# Side-chain substitutions in a minibinder against a YwqH-like protein

The surface covered by the binder was a long, mostly helical face of a YwqH-like family protein from Bacillales. Aliphatic and aromatic side chains ran along it, bordered by charged and polar ones. The binder, a minibinder of 63 residues, laid two helices joined by a loop against this face.

Target sequence: MSLSYVNSQIQYYNHLISLTNVSIGNKEEKIQRLKNVKSELLDIKGEFSNYERRTKEPEFTSTTWHGKLATEFHSFRLGDLVSNYRYLYQNQLSDIVSKIETIINDLNQQIQNLKEYINKYENRRSDLYNLRTKLKNEGGMN

Starting binder sequence: MSDLQKAFDSLEEALDRAKKELSSSSSDDDEDDDERSEKLKKKISKAEKLVKELKEDVEEIEN

Structure prediction before any mutation:
């Protein structure tokens, strides 16, 4: 096995490690962006929940959004509006957040798998470094 | 613009950002992620449609 071949193999594993680290970094960045969006959606869901909850507080004023809606609509139409509003924040937002969490978990698993590959590449490269040193000593090459 | 309309606007912006982040995830390395991301983008689009309908309904009430 020639010194030239061993150097080529070292560069091959350097390249694989570099590409794999880039992939990990891209996935970490995506995880952070998805976490930020998830947090924003959860904050907004809380706002929508607070608006609905205020419609259940006792009062004779129309200061709550539900009370204002009742002064402008038939109770039948108000029921549909409230039902659609609840469906949005209770069902659709919760489902979207849950699925974003699933994607984040999958990305974290992919990162762990890629880190295991890096460890394998590094071990193979270490063996090649040792072989190169041995070949340099035997051939007197610098 | 009422506080509720501001909340709907914020939700539309957050939903759009979520769709953009899911689309930018298709960097070369996994087609399984693409299918899951596309399904989620469709769910987000359904939510955006309902937000638009609710915004119009609330605007009619407030104006």

Every effect on binding described here was predicted by computer, as was every structure, and nothing was measured. Each mutant was made from the incumbent, the best design up to that point, and compared with it. Substitutions always refer to the binder, and they were carried forward only when the mutant became the incumbent.

Mutant 1. A7->L enlarged a first-helix alanine that rested against the target's F48. Predicted affinity rose sharply, and the mutant became the incumbent. The leucine kept the contact with F48 and also reached the target's E47, although the binder's S25 came away from the target's K30. The larger side chain probably buried nonpolar surface beside the aromatic ring that a single methyl group had left uncovered.

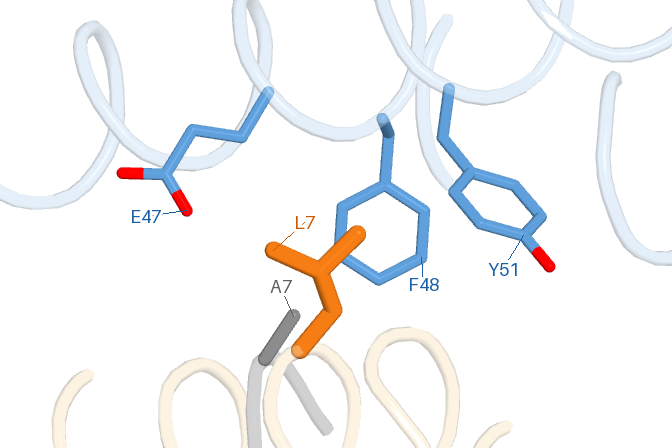
A7->L beside target E47, F48 and Y51, with the old side chain in gray, the new one in orange and target residues in blue. The close-ups each come from a single predicted structure, whose polar contacts are dashed; the text follows the consensus of the predictions, so the two can differ.

Mutant 2. I61->L altered a residue near the end of the second helix, where isoleucine lay against the target's L69 and made a backbone hydrogen bond to its K68. The mutant was a better predicted binder and took over as incumbent. The leucine gave up both contacts and only grazed the target's H74 and L81, so the contacts did not explain the gain.

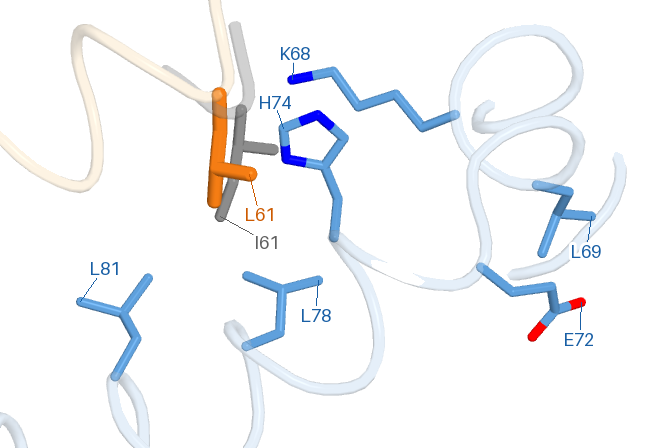
I61->L among target K68, L69, H74 and L81.

Mutant 3. F8->L + E62->A replaced a first-helix ring that lay against the target's F48 and Y85, along with a glutamate that had no lasting target partner. Together they were expected to hurt badly. L8 touched F48 alone, A62 found no partner, and the binder's L54 lost its contacts with the target's Y85 and L88. Removing the ring may have loosened a cluster shared by both binder helices, though neither substitution was tested alone.

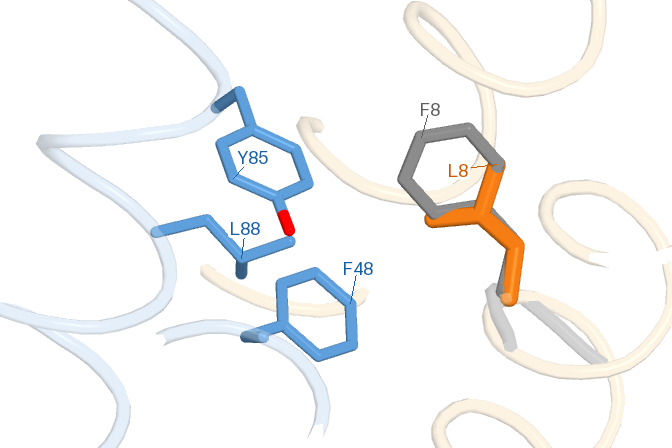
F8->L with target F48, Y85 and L88.

Mutant 4. E21->T removed a first-helix glutamate that lay along the target's R33 and formed a salt bridge with it. Predicted affinity fell steeply. Threonine still touched R33 and reached the target's L34, and elsewhere the binder's M1 and K43 gained packing on the target's W65 and K99, respectively. The salt bridge was gone, however, which suggested that the charge pair was worth more than the added packing.

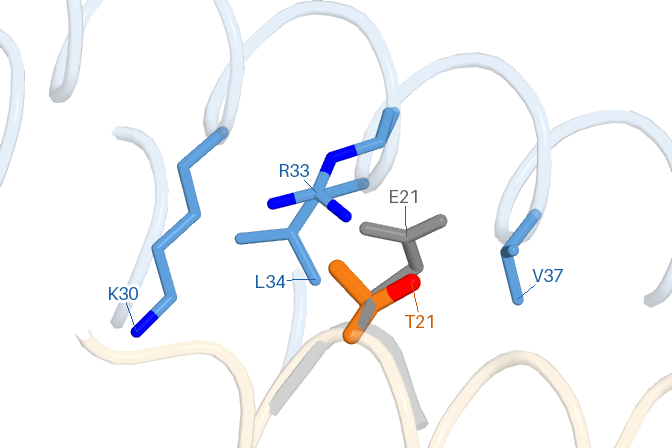
E21->T near target K30, R33, L34 and V37.

Mutant 5. I44->T + L61->G changed two second-helix residues: the isoleucine sat against the target's I96, while the leucine only brushed its H74 and L81. This was a much poorer predicted binder. It could not be placed reliably on the target, so its new contacts were unknown. Threonine brings a hydroxyl to a nonpolar contact and glycine tends to destabilize helices, so either or both could have been responsible.

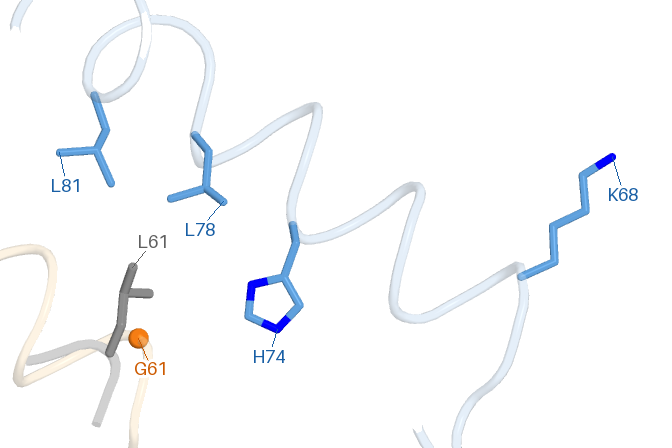
L61->G with target K68, H74, L78 and L81.

Mutant 6. R36->F put an aromatic ring early in the second helix, in place of an arginine that leaned on the target's D106 and formed a salt bridge with it. The substitution was expected to hurt greatly. Phenylalanine settled against the target's K99, T102 and I103, and the binder's S25 and K43 also gained contacts. The likeliest cost was the loss of a positive charge near the aspartate, for which packing seemed a poor replacement.

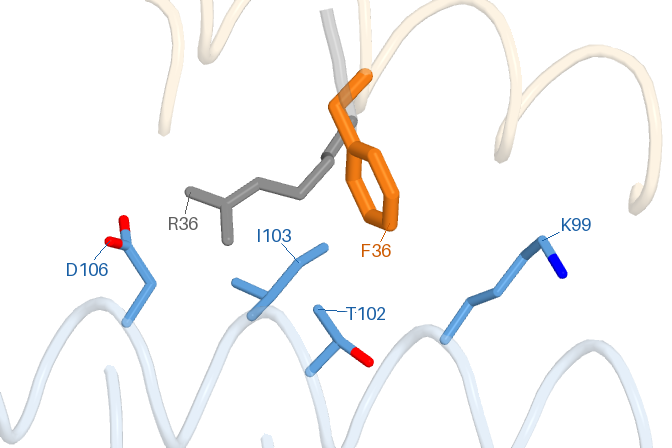
R36->F facing target K99, T102, I103 and D106.

Mutant 7. L7->S + K43->E exchanged the leucine lying on the target's E47 and F48 and reversed the charge of a second-helix lysine salt-bridged to the target's D95. A large fall in predicted affinity followed. Serine hydrogen-bonded to E47 and still touched F48, while the glutamate paired with the target's K99 but sat near the negative D95. Reduced nonpolar burial at binder position 7 was a plausible cause, although this mutant could not separate it from the charge reversal.

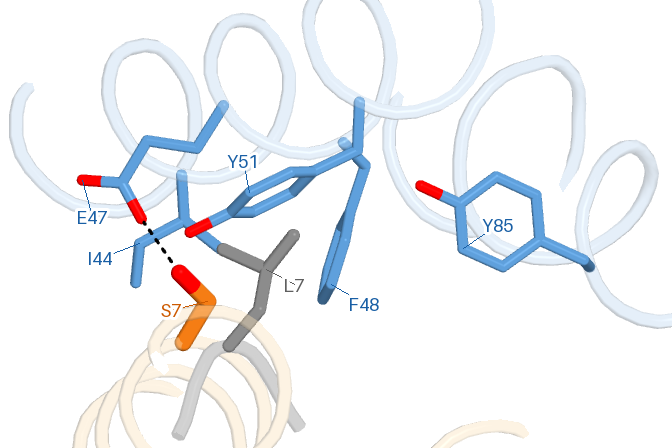
L7->S beside target I44, E47, F48 and Y51.

Mutant 8. D57->M replaced a second-helix aspartate that made only glancing contact with the target's L81. Predicted affinity dropped a long way, and no dependable arrangement of the complex emerged. There were therefore no new contacts to explain the result, but it showed that a residue with little direct contact was not necessarily free to change.

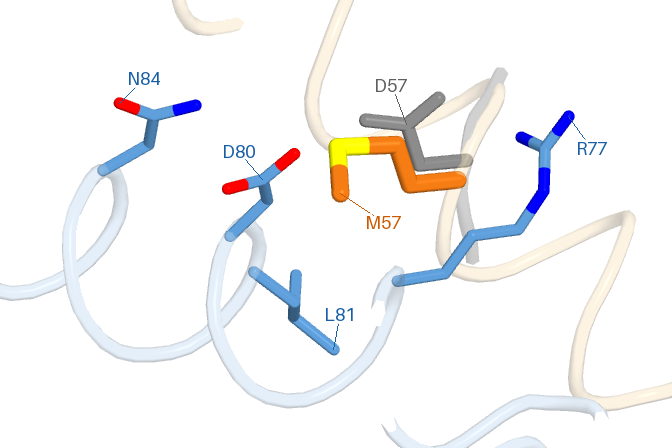
D57->M near target R77, D80, L81 and N84.

Mutant 9. L7->F placed a ring where the binder's leucine met the target's E47 and F48. The result was a far poorer predicted binder, whose position on the target was uncertain. Taken with the alanine and serine versions, this suggested a space of limited size, which leucine filled well and a rigid, bulkier ring may have overfilled.

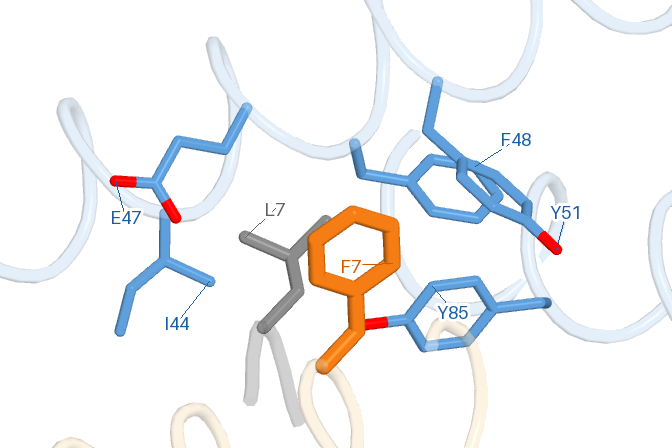
L7->F among target I44, E47, F48, Y51 and Y85.

Mutant 10. A47->G took away a methyl group that rested on the target's Q92, midway along the second helix. Predicted affinity fell heavily. Glycine only skimmed the target's L88 and Q92, although the binder's K43 and E62 picked up contacts elsewhere. The methyl probably mattered both as a close-fitting contact and as support for the helix, since alanine favors helical structure much more than glycine does.

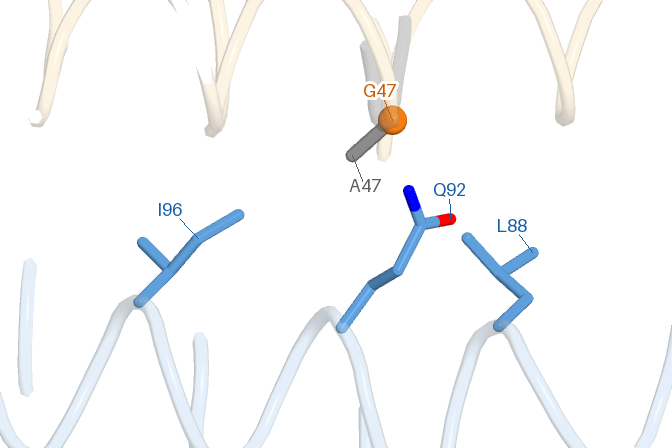
A47->G with target L88, Q92 and I96.

Mutant 11. A14->T enlarged a first-helix alanine that touched the target's E40. This substitution was expected to hurt. Threonine lay against the target's L41 and I44 instead, while the binder's L4 gained contact with target W65 and its F8 lost contact with target Y85. A branched, partly polar side chain may have fitted poorly between the helices and nudged the binder out of position.

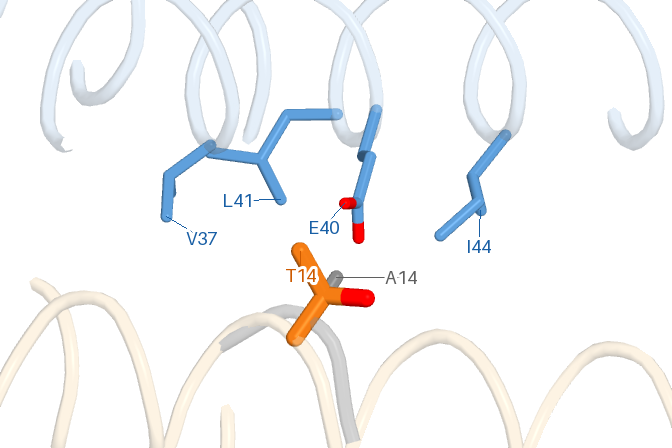
A14->T facing target V37, E40, L41 and I44.

Mutant 12. L54->I moved the branch point of a second-helix leucine nestled among the target's N84, Y85 and L88. The mutant was a poorer predicted binder. Isoleucine kept N84 and L88 and added the target's L81, but no longer reached Y85. Because the two side chains are alike in size and hydrophobicity, shape was the likely difference: leucine branches farther from the backbone.

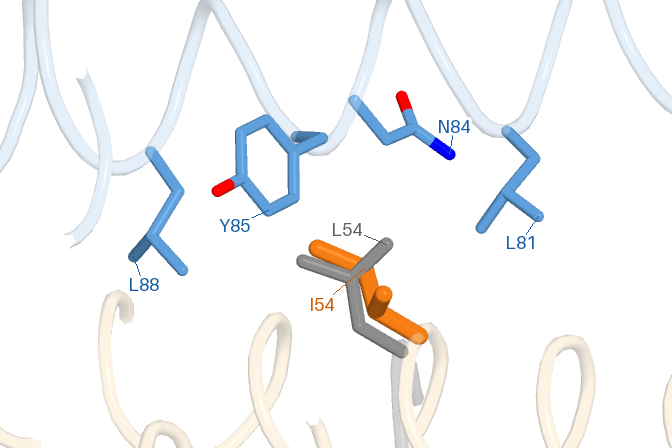
L54->I among target L81, N84, Y85 and L88.

Mutant 13. S10->R + K43->E changed a first-helix serine that scarcely reached the target's I44, together with the lysine paired with the target's D95. Predicted affinity rose, and both substitutions passed into the new incumbent. R10 lay along target I44 and formed a salt bridge with target E40, which lost its contacts with the binder's A14 and R17. The binder's F8 also parted from target Y85, and E43 sat near the like charge of D95. The contacts pointed to the arginine as the likelier source of the gain, but it was never tested alone.

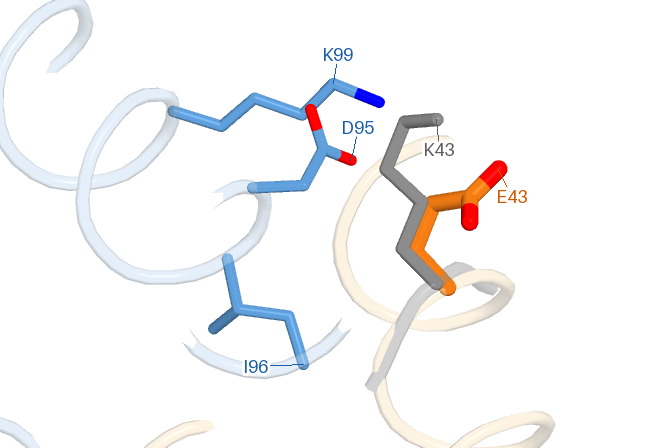
K43->E beside target D95, I96 and K99.

Mutant 14. A18->G removed a first-helix methyl group that sat against the target's V37. Predicted affinity was essentially unchanged, and the incumbent stayed. Glycine kept only a faint contact with V37, and the binder's R36 slipped off the target's I103. This alanine apparently contributed less than the one at binder position 47, perhaps because it lay nearer the end of the interface.

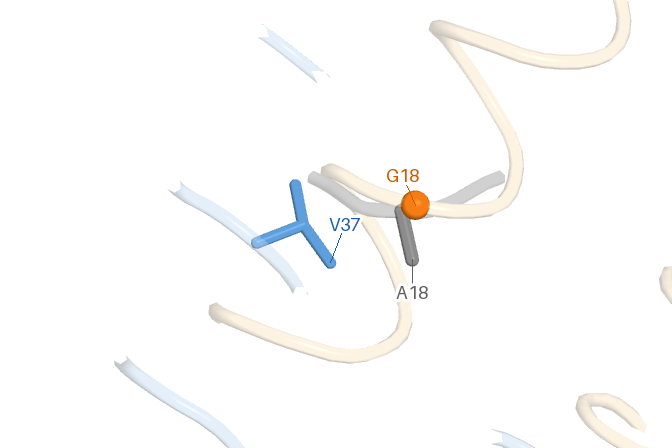
A18->G opposite target V37.

Mutant 15. L50->M swapped a second-helix leucine that touched the target's N84 and L88. The substitution was expected neither to help nor to hurt, and it was not kept. Methionine met the same residues, which suggested that a flexible nonpolar chain of similar volume could do the same job here.

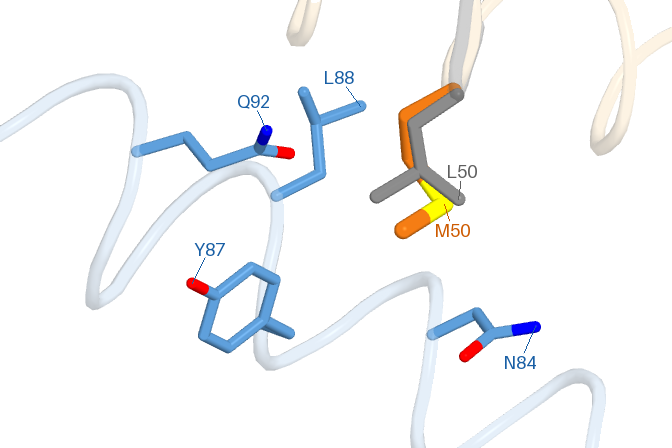
L50->M with target N84, Y87, L88 and Q92.

Mutant 16. R36->K replaced the arginine, which in this incumbent lay against the target's I103. The mutant was about as good a predicted binder, so arginine remained. Lysine traded that contact for a salt bridge with the target's D106. Set beside the phenylalanine result, this implied that the position suited a long, positively charged side chain of either kind.

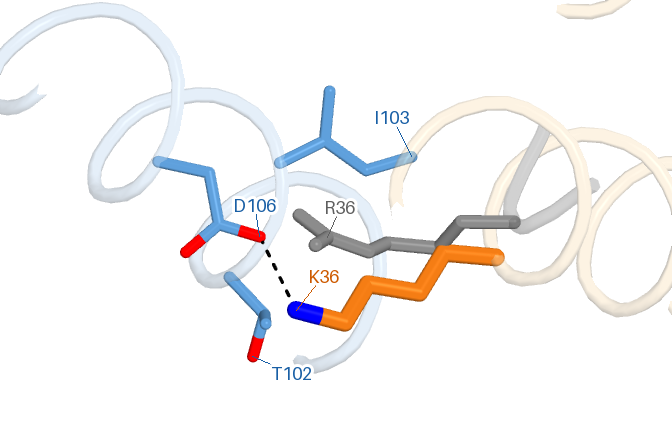
R36->K near target T102, I103 and D106.

Mutant 17. S26->I changed a serine in the binder's connecting loop that had no consistent contact with the target. Predicted affinity held level, leaving the incumbent in place. Isoleucine did reach the target's N26, but contact between a loop and a polar residue at the rim probably buried too little to matter.

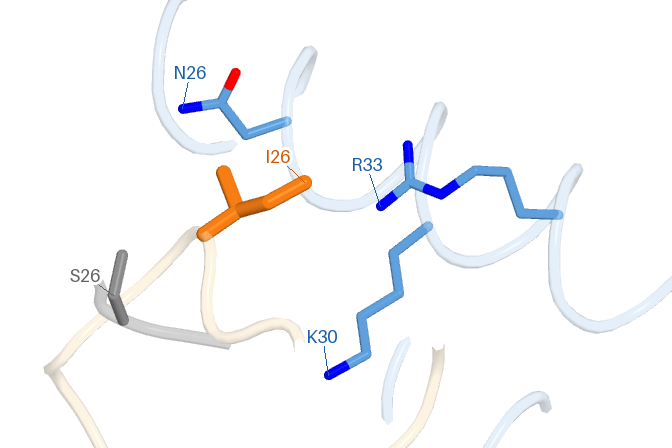
S26->I near target N26, K30 and R33, with the old binder superimposed on the new pose.

Mutant 18. A14->T + L54->V altered both helices: the alanine now touched the target's L41, and the leucine met its L81, N84, Y85 and L88. The pair was expected to hurt. Threonine contacted the target's E40, L41 and I44, while the shorter valine lost Y85 and L88. A14->T had already lowered predicted affinity in an earlier incumbent, so valine's share was uncertain, though its loss of Y85 echoed the isoleucine mutant.

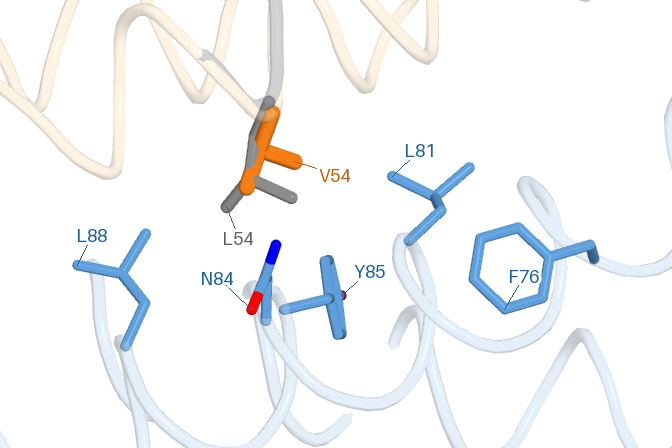
L54->V among target L81, N84, Y85 and L88.

Mutant 19. I44->P put proline into the binder's second helix, where isoleucine rested on the target's I96. Predicted affinity fell. Proline still touched I96, but the binder's L40 lost the target's I96 and I100, and its R36 lost target I103. Proline cannot donate a backbone hydrogen bond, so it probably distorted the helix and lifted the preceding turns away.

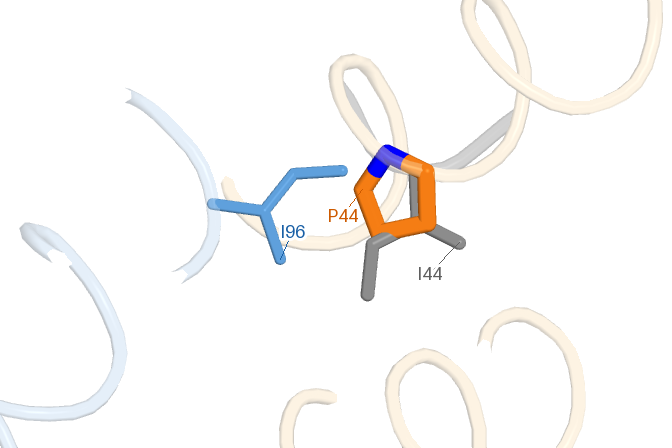
Binder I44->P opposite target I96.

The best design overall was mutant 13, which carried A7->L + S10->R + K43->E + I61->L. It was a far better predicted binder than the starting design, and its interface was modelled with confidence.

Final binder sequence: MSDLQKLFDRLEEALDRAKKELSSSSSDDDEDDDERSEKLKKEISKAEKLVKELKEDVEELEN

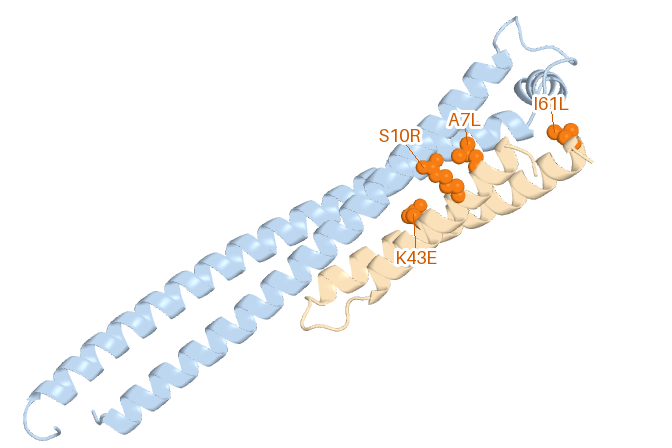
The final complex, with the target in pale blue, the binder in pale orange and the side chains that differ from the start as orange spheres.

Against this target, the predictions favored a closely fitted nonpolar stripe along both binder helices. On the first, L7, F8 and L11 gathered around the target's F48, with leucine the best residue tried at position 7 and an aromatic ring probably preferred at 8. On the second, L40 and I44 covered the target's I96, while L50, V51 and L54 surrounded its L88. Binder position 54 favored leucine, which reached the target's Y85, whereas 50 also accepted methionine. Alanine suited the close approaches at 14 and 47. The binder's L11, L40 and V51 were never varied, so the case for them rested on contacts alone.

Along the edges, the predictions favored complementary charges: glutamate at binder position 21 for the target's R33, arginine or lysine at 36 near the target's D106, and probably arginine at 10 for the target's E40. They argued against trading the charges at 21 and 36 for extra packing. They also disfavored phenylalanine at binder position 7, threonine at 14, proline at 44, glycine at 47, branching next to the backbone at 54, and methionine in place of the aspartate at 57.